The target is a DUF971 domain-containing protein from the bacterial family Endozoicomonadaceae, and the sequence used here may be just one domain of it. The site of interest spans several strands and their neighboring loops, where acidic side chains mingle with polar and hydrophobic ones.

Target sequence: MNRRIPTALNVHKISKELSLQYSSDESYKLKAEYLRVLSPSAEVRGHGNPVLQIGKLNIGIIEVEVIGCYAIQISFDDGHDSGIYSWDYLYDLCLNHDTHWDNYIQKIHEAGASRDPAISTVRFL

The binder is a nanobody of 121 residues, which starts as: QVQLVESGGGLVQAGGSLRLSCAASGFTSGIRLVWWYRQAPGKEREWVAAIRASTGDTWYADSVKGRFTISRDNAKNTVYLQMNSLKPEDTAVYYCNVRVRLSPDRLEKYWGQGTQVTVSA

Backbone model:
């Protein structure tokens, strides 16, 4: 059983963040974009051929729903709703945020892609 | 038996309007969020709109903002999608989707069978 379960989750519609409280002294705020581009869904994982997520700069969260005692499902305002985030994965996203984010930014750079949905970019996938 | 039934689809000329309904029955728990999706021939399913029953908060895809309005009649367990200023690119089968918490550990998703909307040029 995962012992690092948040004591509170709050969806911030305007700032487009998920806040996670683990204790009085341990809390995190994760941008919706970060959660979206690292979604553990089959769509993002590409059925064995991962698909770099681009153009998600302004993505927002519609709903977070707890699934059983082990995960959440996050629904985003681009219609993506297939990601199931285990408690372990969520905590990893919190603890290792900068590493995950830097890796994503490097992939964007290497692909010549953009986080901005308004920019047309030719990509090699 | 849990059931979602979409209705209100049809053929309409560009610039016209249609009102879709998603009627829910057999649900013992409250419905939290209702989603509308659509799928055009040869295309991936795309999200259109959502409404949270408890707060009335709404969300719309950019392609339909200002033209479509989602609403709910909680007494009838029915959600409506008012579609105005319809365009040929709105032609699709429209589906509603509901997620219902049956217990602390169990979240179920239900889909309707869809209703066809055809917008002629």
């Amino acid at each position: 059983m995962n012992r690092r379960i948040p004591t509170a989750l709050n969806v911030h519609k305007i700032s487009k963040e998920l806040s996670l409280q683990y204790s009085s002294d341990e809390s995190y705020k994760l941008k919706a974009e970060y959660l979206r581009v690292l979604s553990p869904s089959a769509e993002v994982r590409g059925h064995g051929n991962p698909v770099l997520q681009i153009g998600k700069l302004n993505i927002g969260i519609i709903e977070v729903e707890v699934i059983g005692c082990y995960a959440i499902q996050i629904s985003f305002d681009d219609g993506h709703d297939s990601g199931i985030y285990s408690w372990d994965y969520l905590y990893d996203l919190c603890l290792n945020h900068d590493t995950h984010w830097d890796n994503y930014i490097q992939k964007i750079h290497e692909a010549g892609a953009s986080r901005d949905p308004a920019i047309s970019t030719v990509r090699f996938l | 038996q849990v059931q979602l039934v979409e209705s209100g689809g049809g053929l309409v000329q560009a610039g016209g309007s249609l009102r879709l309904s998603c009627a829910a029955s057999g649900f013992t728990s409250g419905i939290r969020l209702v989603w509308w999706y659509r799928q055009a021939p040869g295309k991936e399913r795309e999200w259109v709109a959502a409404i949270r029953a408890s707060t009335g908060d709404t969300w719309y895809a950019d392609s339909v903002k200002g033209r479509f309005t989602i609403s709910r009649d909680n007494a009838k367990n029915t959600v409506y999608l008012q579609m105005n200023s319809l365009k040929p690119e709105d032609t699709a089968v429209y589906y509603c989707n509901v997620r219902v918490r049956l217990s602390p550990d169990r979240l179920e998703k239900y889909w309707g069978q869809g209703t066809q909307v055809t917008v002629s040029a």

Residues are numbered sequentially along each chain, not by an antibody scheme. Every structure and change in binding described here comes from a computational prediction, and none is measured. Each candidate makes one or more swaps in the best design so far. At first that is the starting design, which has no reliably predicted position on the target.

The first candidate carries D57F in the binder's CDR2 loop, and its predicted affinity is diminished versus the starting design. A small acidic side chain becomes a large aromatic one, but neither version can be placed with confidence, so contacts cannot explain the difference. D57 stays.

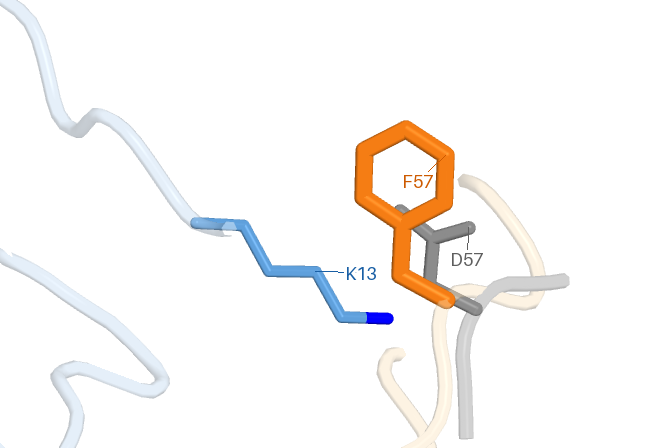
D57F near target K13, with the old side chain in gray, the new one in orange and the target's residue in blue. Throughout, dashed lines are the polar contacts of just the one model drawn; the discussion ignores those that don't recur across predictions.

When it comes to L33I in CDR1, predicted binding gets better. The nanobody now takes up a definite position, with I33 resting against target E63. Leucine and isoleucine are equal in size, but isoleucine branches closer to the backbone, so the benefit probably comes from shape or from steadying the local chain. L33I is carried forward.

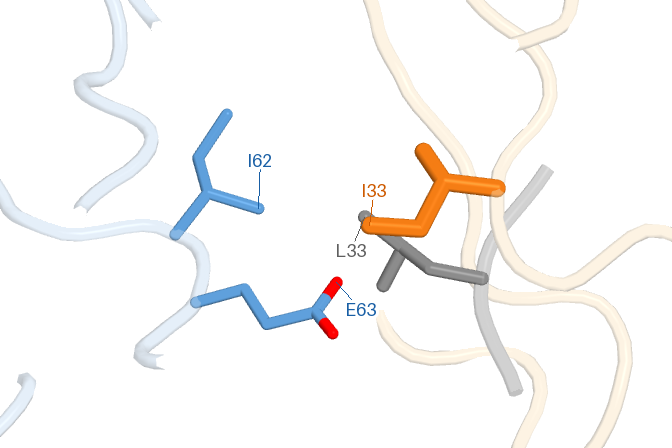
L33I beside target I62 and E63.

When D105Q in CDR3 is modeled, the stability of the complex is about unchanged. Aspartate and glutamine both only graze target Y70. Elsewhere, binder P104 comes to lie against target G68, while binder R99 loses its packing with target D81. These shifts may cancel out, and the swap is not kept.

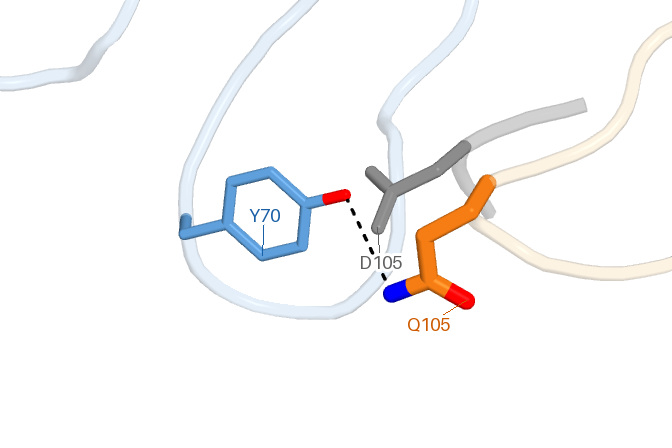
D105Q near target Y70.

In silico, I33R together with R101I in CDR3 should lower affinity sharply. In the best design so far, binder I33 leans on target E63, while binder R101 forms a salt bridge with target E65, lies against I67 and hydrogen-bonds to Q73. The candidate has no dependable pose. Isoleucine cannot make those polar contacts, and arginine may be too long for position 33, but the effects cannot be separated.

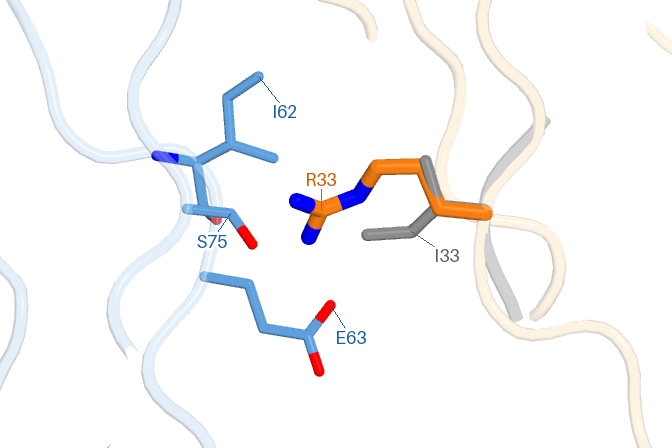
I33R laid onto the earlier design's pose, with target I62, E63 and S75.

With W59V in CDR2 and R101S, predicted affinity is greatly diminished, and the binder's placement becomes uncertain. Valine offers much less surface than the W59 ring that covers target I62. Serine is polar, but it lacks the charge and reach that R101 brings to target E65, I67 and Q73. Either loss could be responsible.

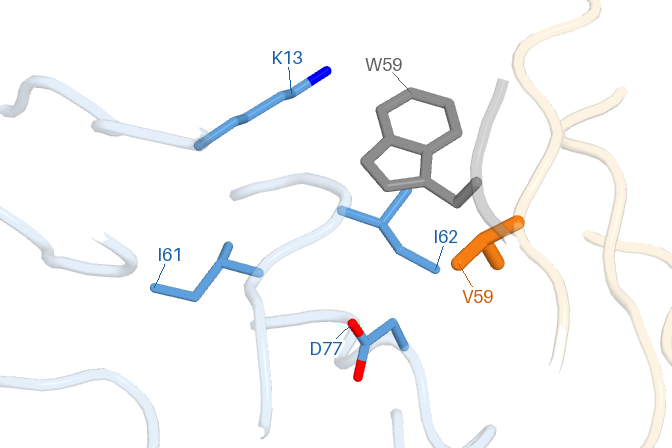
W59V among target K13, I61, I62 and D77.

As for D105P, modeled binding gets worse. Binder D105 makes only a glancing contact with target Y70, yet proline leaves the complex without a clear arrangement. So faint a contact explains little. Proline restricts the backbone and removes its amide hydrogen, which may disturb the shape of CDR3.

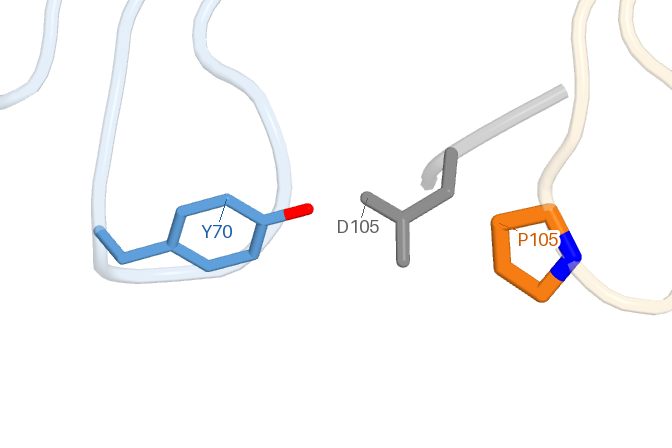
D105P superimposed on the earlier design's pose, near target Y70.

When R101A is modeled, the complex is destabilized and no longer has a trustworthy pose. This single swap shows that the binder's arginine matters in its own right. A methyl group can neither pair with target E65 nor hydrogen-bond to Q73, and it is probably too short to reach I67.

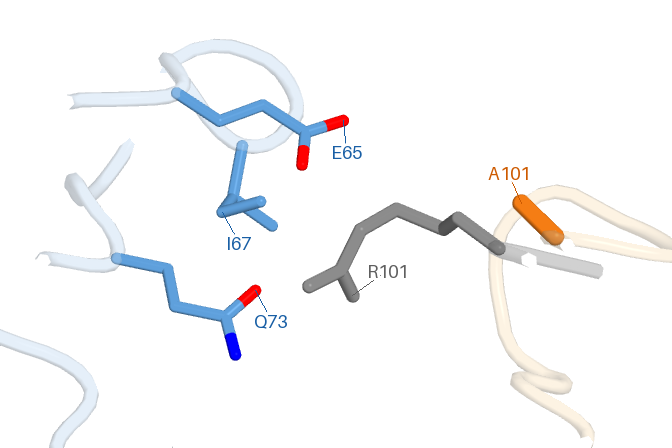
R101A laid onto the earlier design's pose, with target E65, I67 and Q73.

By computation, R101G should lower affinity by a wide margin. Glycine removes the whole side chain that meets target E65, I67 and Q73, and the binder cannot be placed reliably. The penalty is larger than with alanine, perhaps because glycine also loosens the loop's backbone.

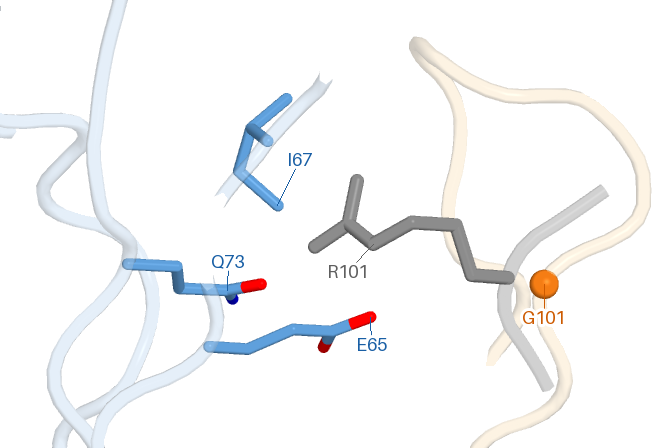
R101G superimposed on the earlier design's pose, with target E65, I67 and Q73.

For W59F paired with R99E in CDR3, expected affinity falls far below that of the best design so far. Before the swaps, binder W59 sits against target I62, and binder R99 lies along target D81 in a salt bridge. Afterward no convincing pose remains. Glutamate could repel D81, and the smaller ring could cover I62 less well, but neither swap is tested alone.

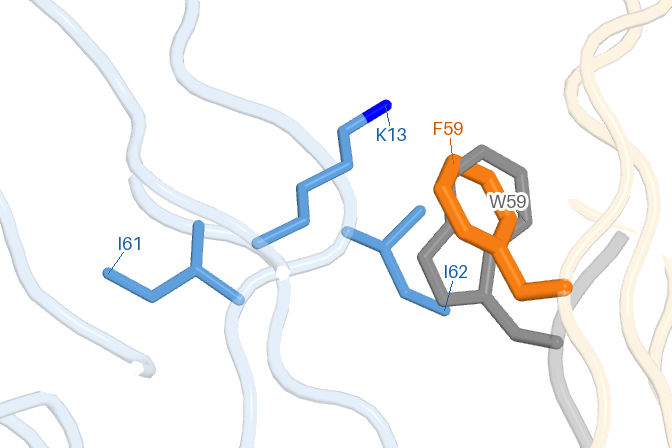
W59F beside target K13, I61 and I62.

Now, when it comes to D105G, predicted binding gets worse. The light brush with target Y70 gives way to an uncertain placement of the whole binder. Since glutamine is tolerated here while glycine and proline are not, position 105 seems to matter more for backbone behavior than for its charge. The best design so far still carries only L33I.

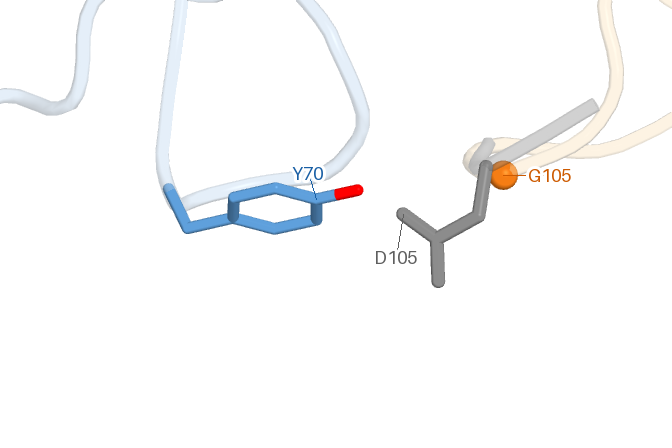
D105G near target Y70.

When T55D in CDR2 and R99Q are modeled together, the complex is strongly stabilized. Binder position 55 has no lasting contact with the target before or after. At position 99, the arginine's packing and salt bridge with target D81 give way to a hydrogen bond from glutamine to target S75.

The surrounding interface adjusts too. Binder D57 gains a salt bridge with target K13, binder R32 settles against target E65, and binder L107 against target Q73, while binder I33 leaves target E63. The shorter, neutral glutamine may let the surfaces fit more closely, which would be worth the loss of its salt bridge. D55 could also help indirectly, so the credit belongs to the pair, and both are carried forward.

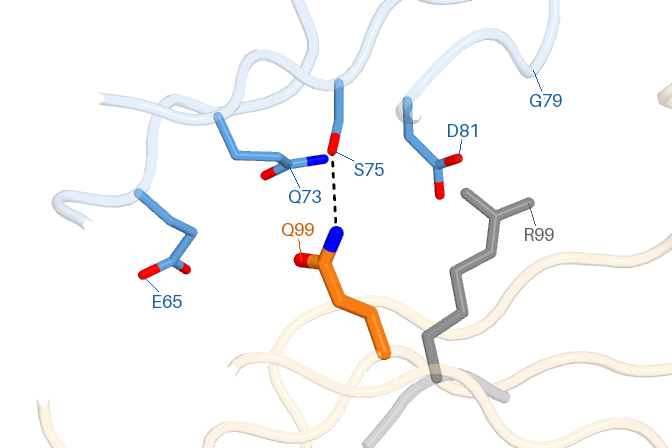
R99Q among target E65, Q73, S75, G79 and D81.

In silico, D105Q on this new background should raise affinity. Binder D105 skims target I67, G68, C69 and Y70, whereas Q105 has no persistent partner. The new contacts lie elsewhere: binder W35 hydrogen-bonds to the backbone of target D77, binder Y37 moves its hydrogen bond from the backbone of target G79 to that of D78, and binder R52 presses against target I62. Packing is lost between binder R32 and target E65, and between binder W35 and target S75.

The benefit therefore looks indirect, perhaps a small change in how the nanobody sits. D105Q is kept, and it shows that a swap with no effect in one setting can be useful in another.

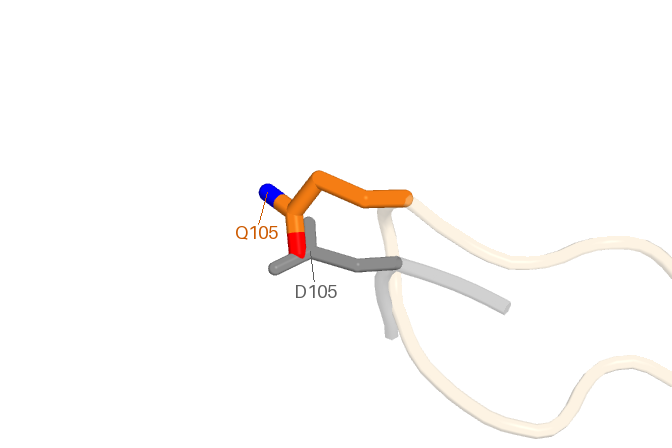
D105Q with the old binder laid onto the new pose, and no target residue close enough to draw.

With R32L in CDR1 and R101K, computed affinity is greatly diminished. Binder R32 forms salt bridges with target E63 and E65, whereas L32 merely rests on E65. Binder K101 keeps the salt bridge to target E65, but hydrogen-bonds to the backbone of V66 instead of to Q73. Binder W35 and Y37 lose their bonds to the target backbone, and R52 its packing with target I62. New contacts from binder W35, W47 and Q99 evidently do not compensate. The lost charge at 32 and the altered geometry at 101 are both plausible causes.

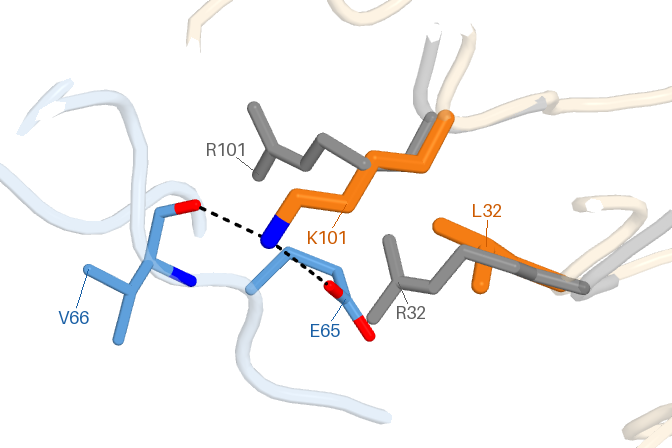
R101K and R32L with target E65 and V66, the old binder laid onto the new pose.

Turning to D57I combined with L107K in CDR3, predicted binding gets much worse, and the pose becomes unreliable. Binder D57 lies against target K13 and pairs with its charge, which isoleucine cannot do. Binder L107 fits against target Q73 and D81. Lysine might seem a natural partner for D81, but any such attraction fails to rescue this pair of swaps.

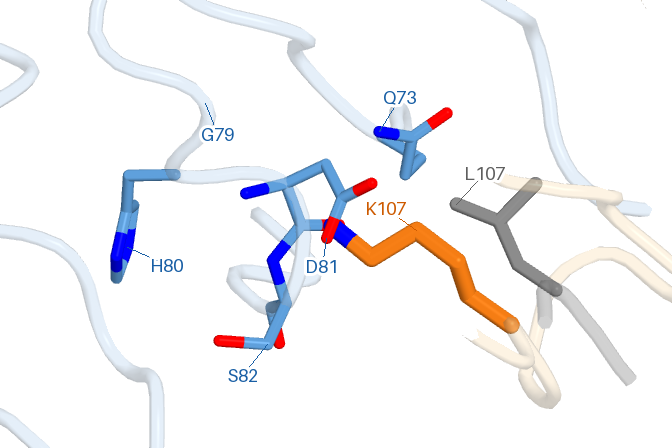
L107K laid onto the earlier design's pose, with target Q73, G79, H80, D81 and S82.

When K109M in CDR3 is modeled, the complex is severely destabilized and loses its defined arrangement. Binder K109 runs along target D81, forms a salt bridge with it and hydrogen-bonds to the backbone of G79. Methionine is similarly long and flexible but lacks the charged amino group, which suggests that the lysine's tip is what counts.

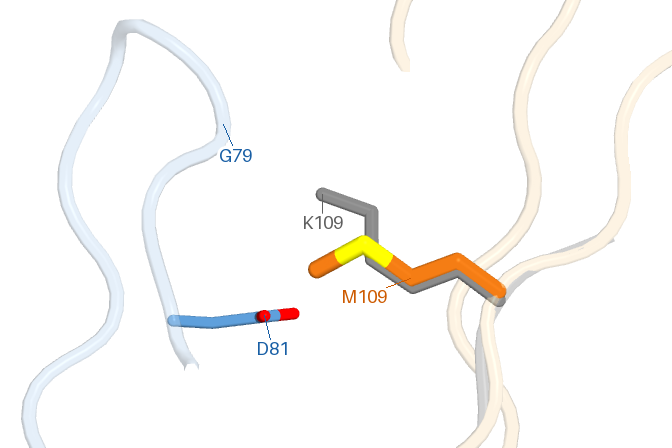
K109M superimposed on the earlier design's pose, with target G79 and D81.

By computation, I33R with L107F should lower affinity steeply. Binder I33 now nestles against target I62, and binder L107 against target Q73 and D81. With both enlarged, no credible pose emerges. Arginine would bring charge to a hydrophobic contact, and the rigid ring may crowd its neighbors, though the share of each is unknown.

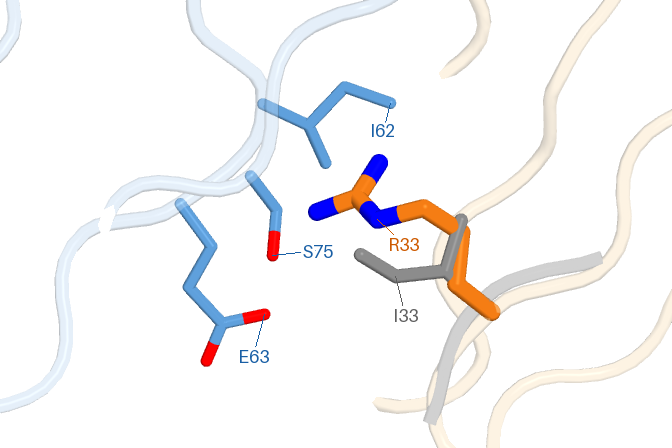
I33R laid onto the earlier design's pose, beside target I62, E63 and S75.

For R101L, predicted affinity is far below that of the best design so far. Leucine still touches target E65, but the salt bridge to it and the hydrogen bond to Q73 are gone. Binder W35 trades its bond to the backbone of target D77 for packing with S75 and D81, binder Y37 shifts back to target G79, and binder D62 loses its hydrogen bond to target N58. Filling the space at 101 apparently cannot replace the arginine's polar contacts, so the swap is dropped.

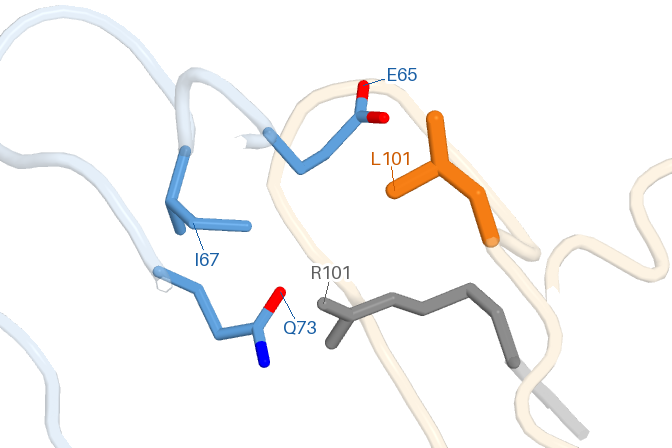
R101L beside target E65, I67 and Q73.

The best design overall carries L33I, T55D, R99Q and D105Q. It has a confidently modeled interface and is predicted to bind far better than the starting design.

Final sequence: QVQLVESGGGLVQAGGSLRLSCAASGFTSGIRIVWWYRQAPGKEREWVAAIRASDGDTWYADSVKGRFTISRDNAKNTVYLQMNSLKPEDTAVYYCNVQVRLSPQRLEKYWGQGTQVTVSA

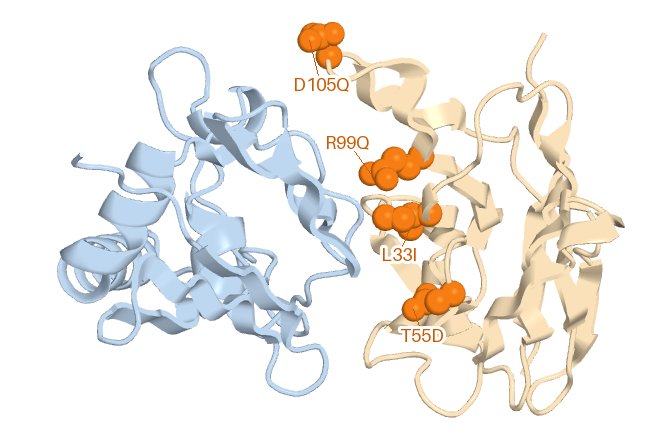
The whole final complex, with the target in pale blue, the binder in pale orange and the side chains that differ from the start as orange spheres.

Against this target, the predictions favor charges placed to meet specific partners. Binder R101 reaches target E65 and Q73, and binder K109 reaches target D81 and the backbone of G79, with single swaps supporting both. Binder R32, facing target E63 and E65, and binder D57, facing target K13, fit the same pattern on less direct evidence. More positive charge is not always preferred: the favored design has a neutral glutamine at 99, introduced along with D55 and hydrogen-bonded to target S75 and D81.

Around these pairs, the modeled interface relies on close packing and hydrogen bonds. The binder's branched I33, aromatic W35 and W59, and long R52 gather around target I62, while its aliphatic L107 lies on target Q73 and D81. Binder W35 and the framework residues Y37 and W47 hold the target loop from D77 to G79. At binder position 105, off the contact surface, the predictions favor glutamine and disfavor proline or glycine. They also argue against small or hydrophobic residues at 101 and against removing the charge at 109. On the weaker evidence of paired swaps, they discourage arginine at 33, smaller side chains at 59, an acid at 99, and lysine or phenylalanine at 107.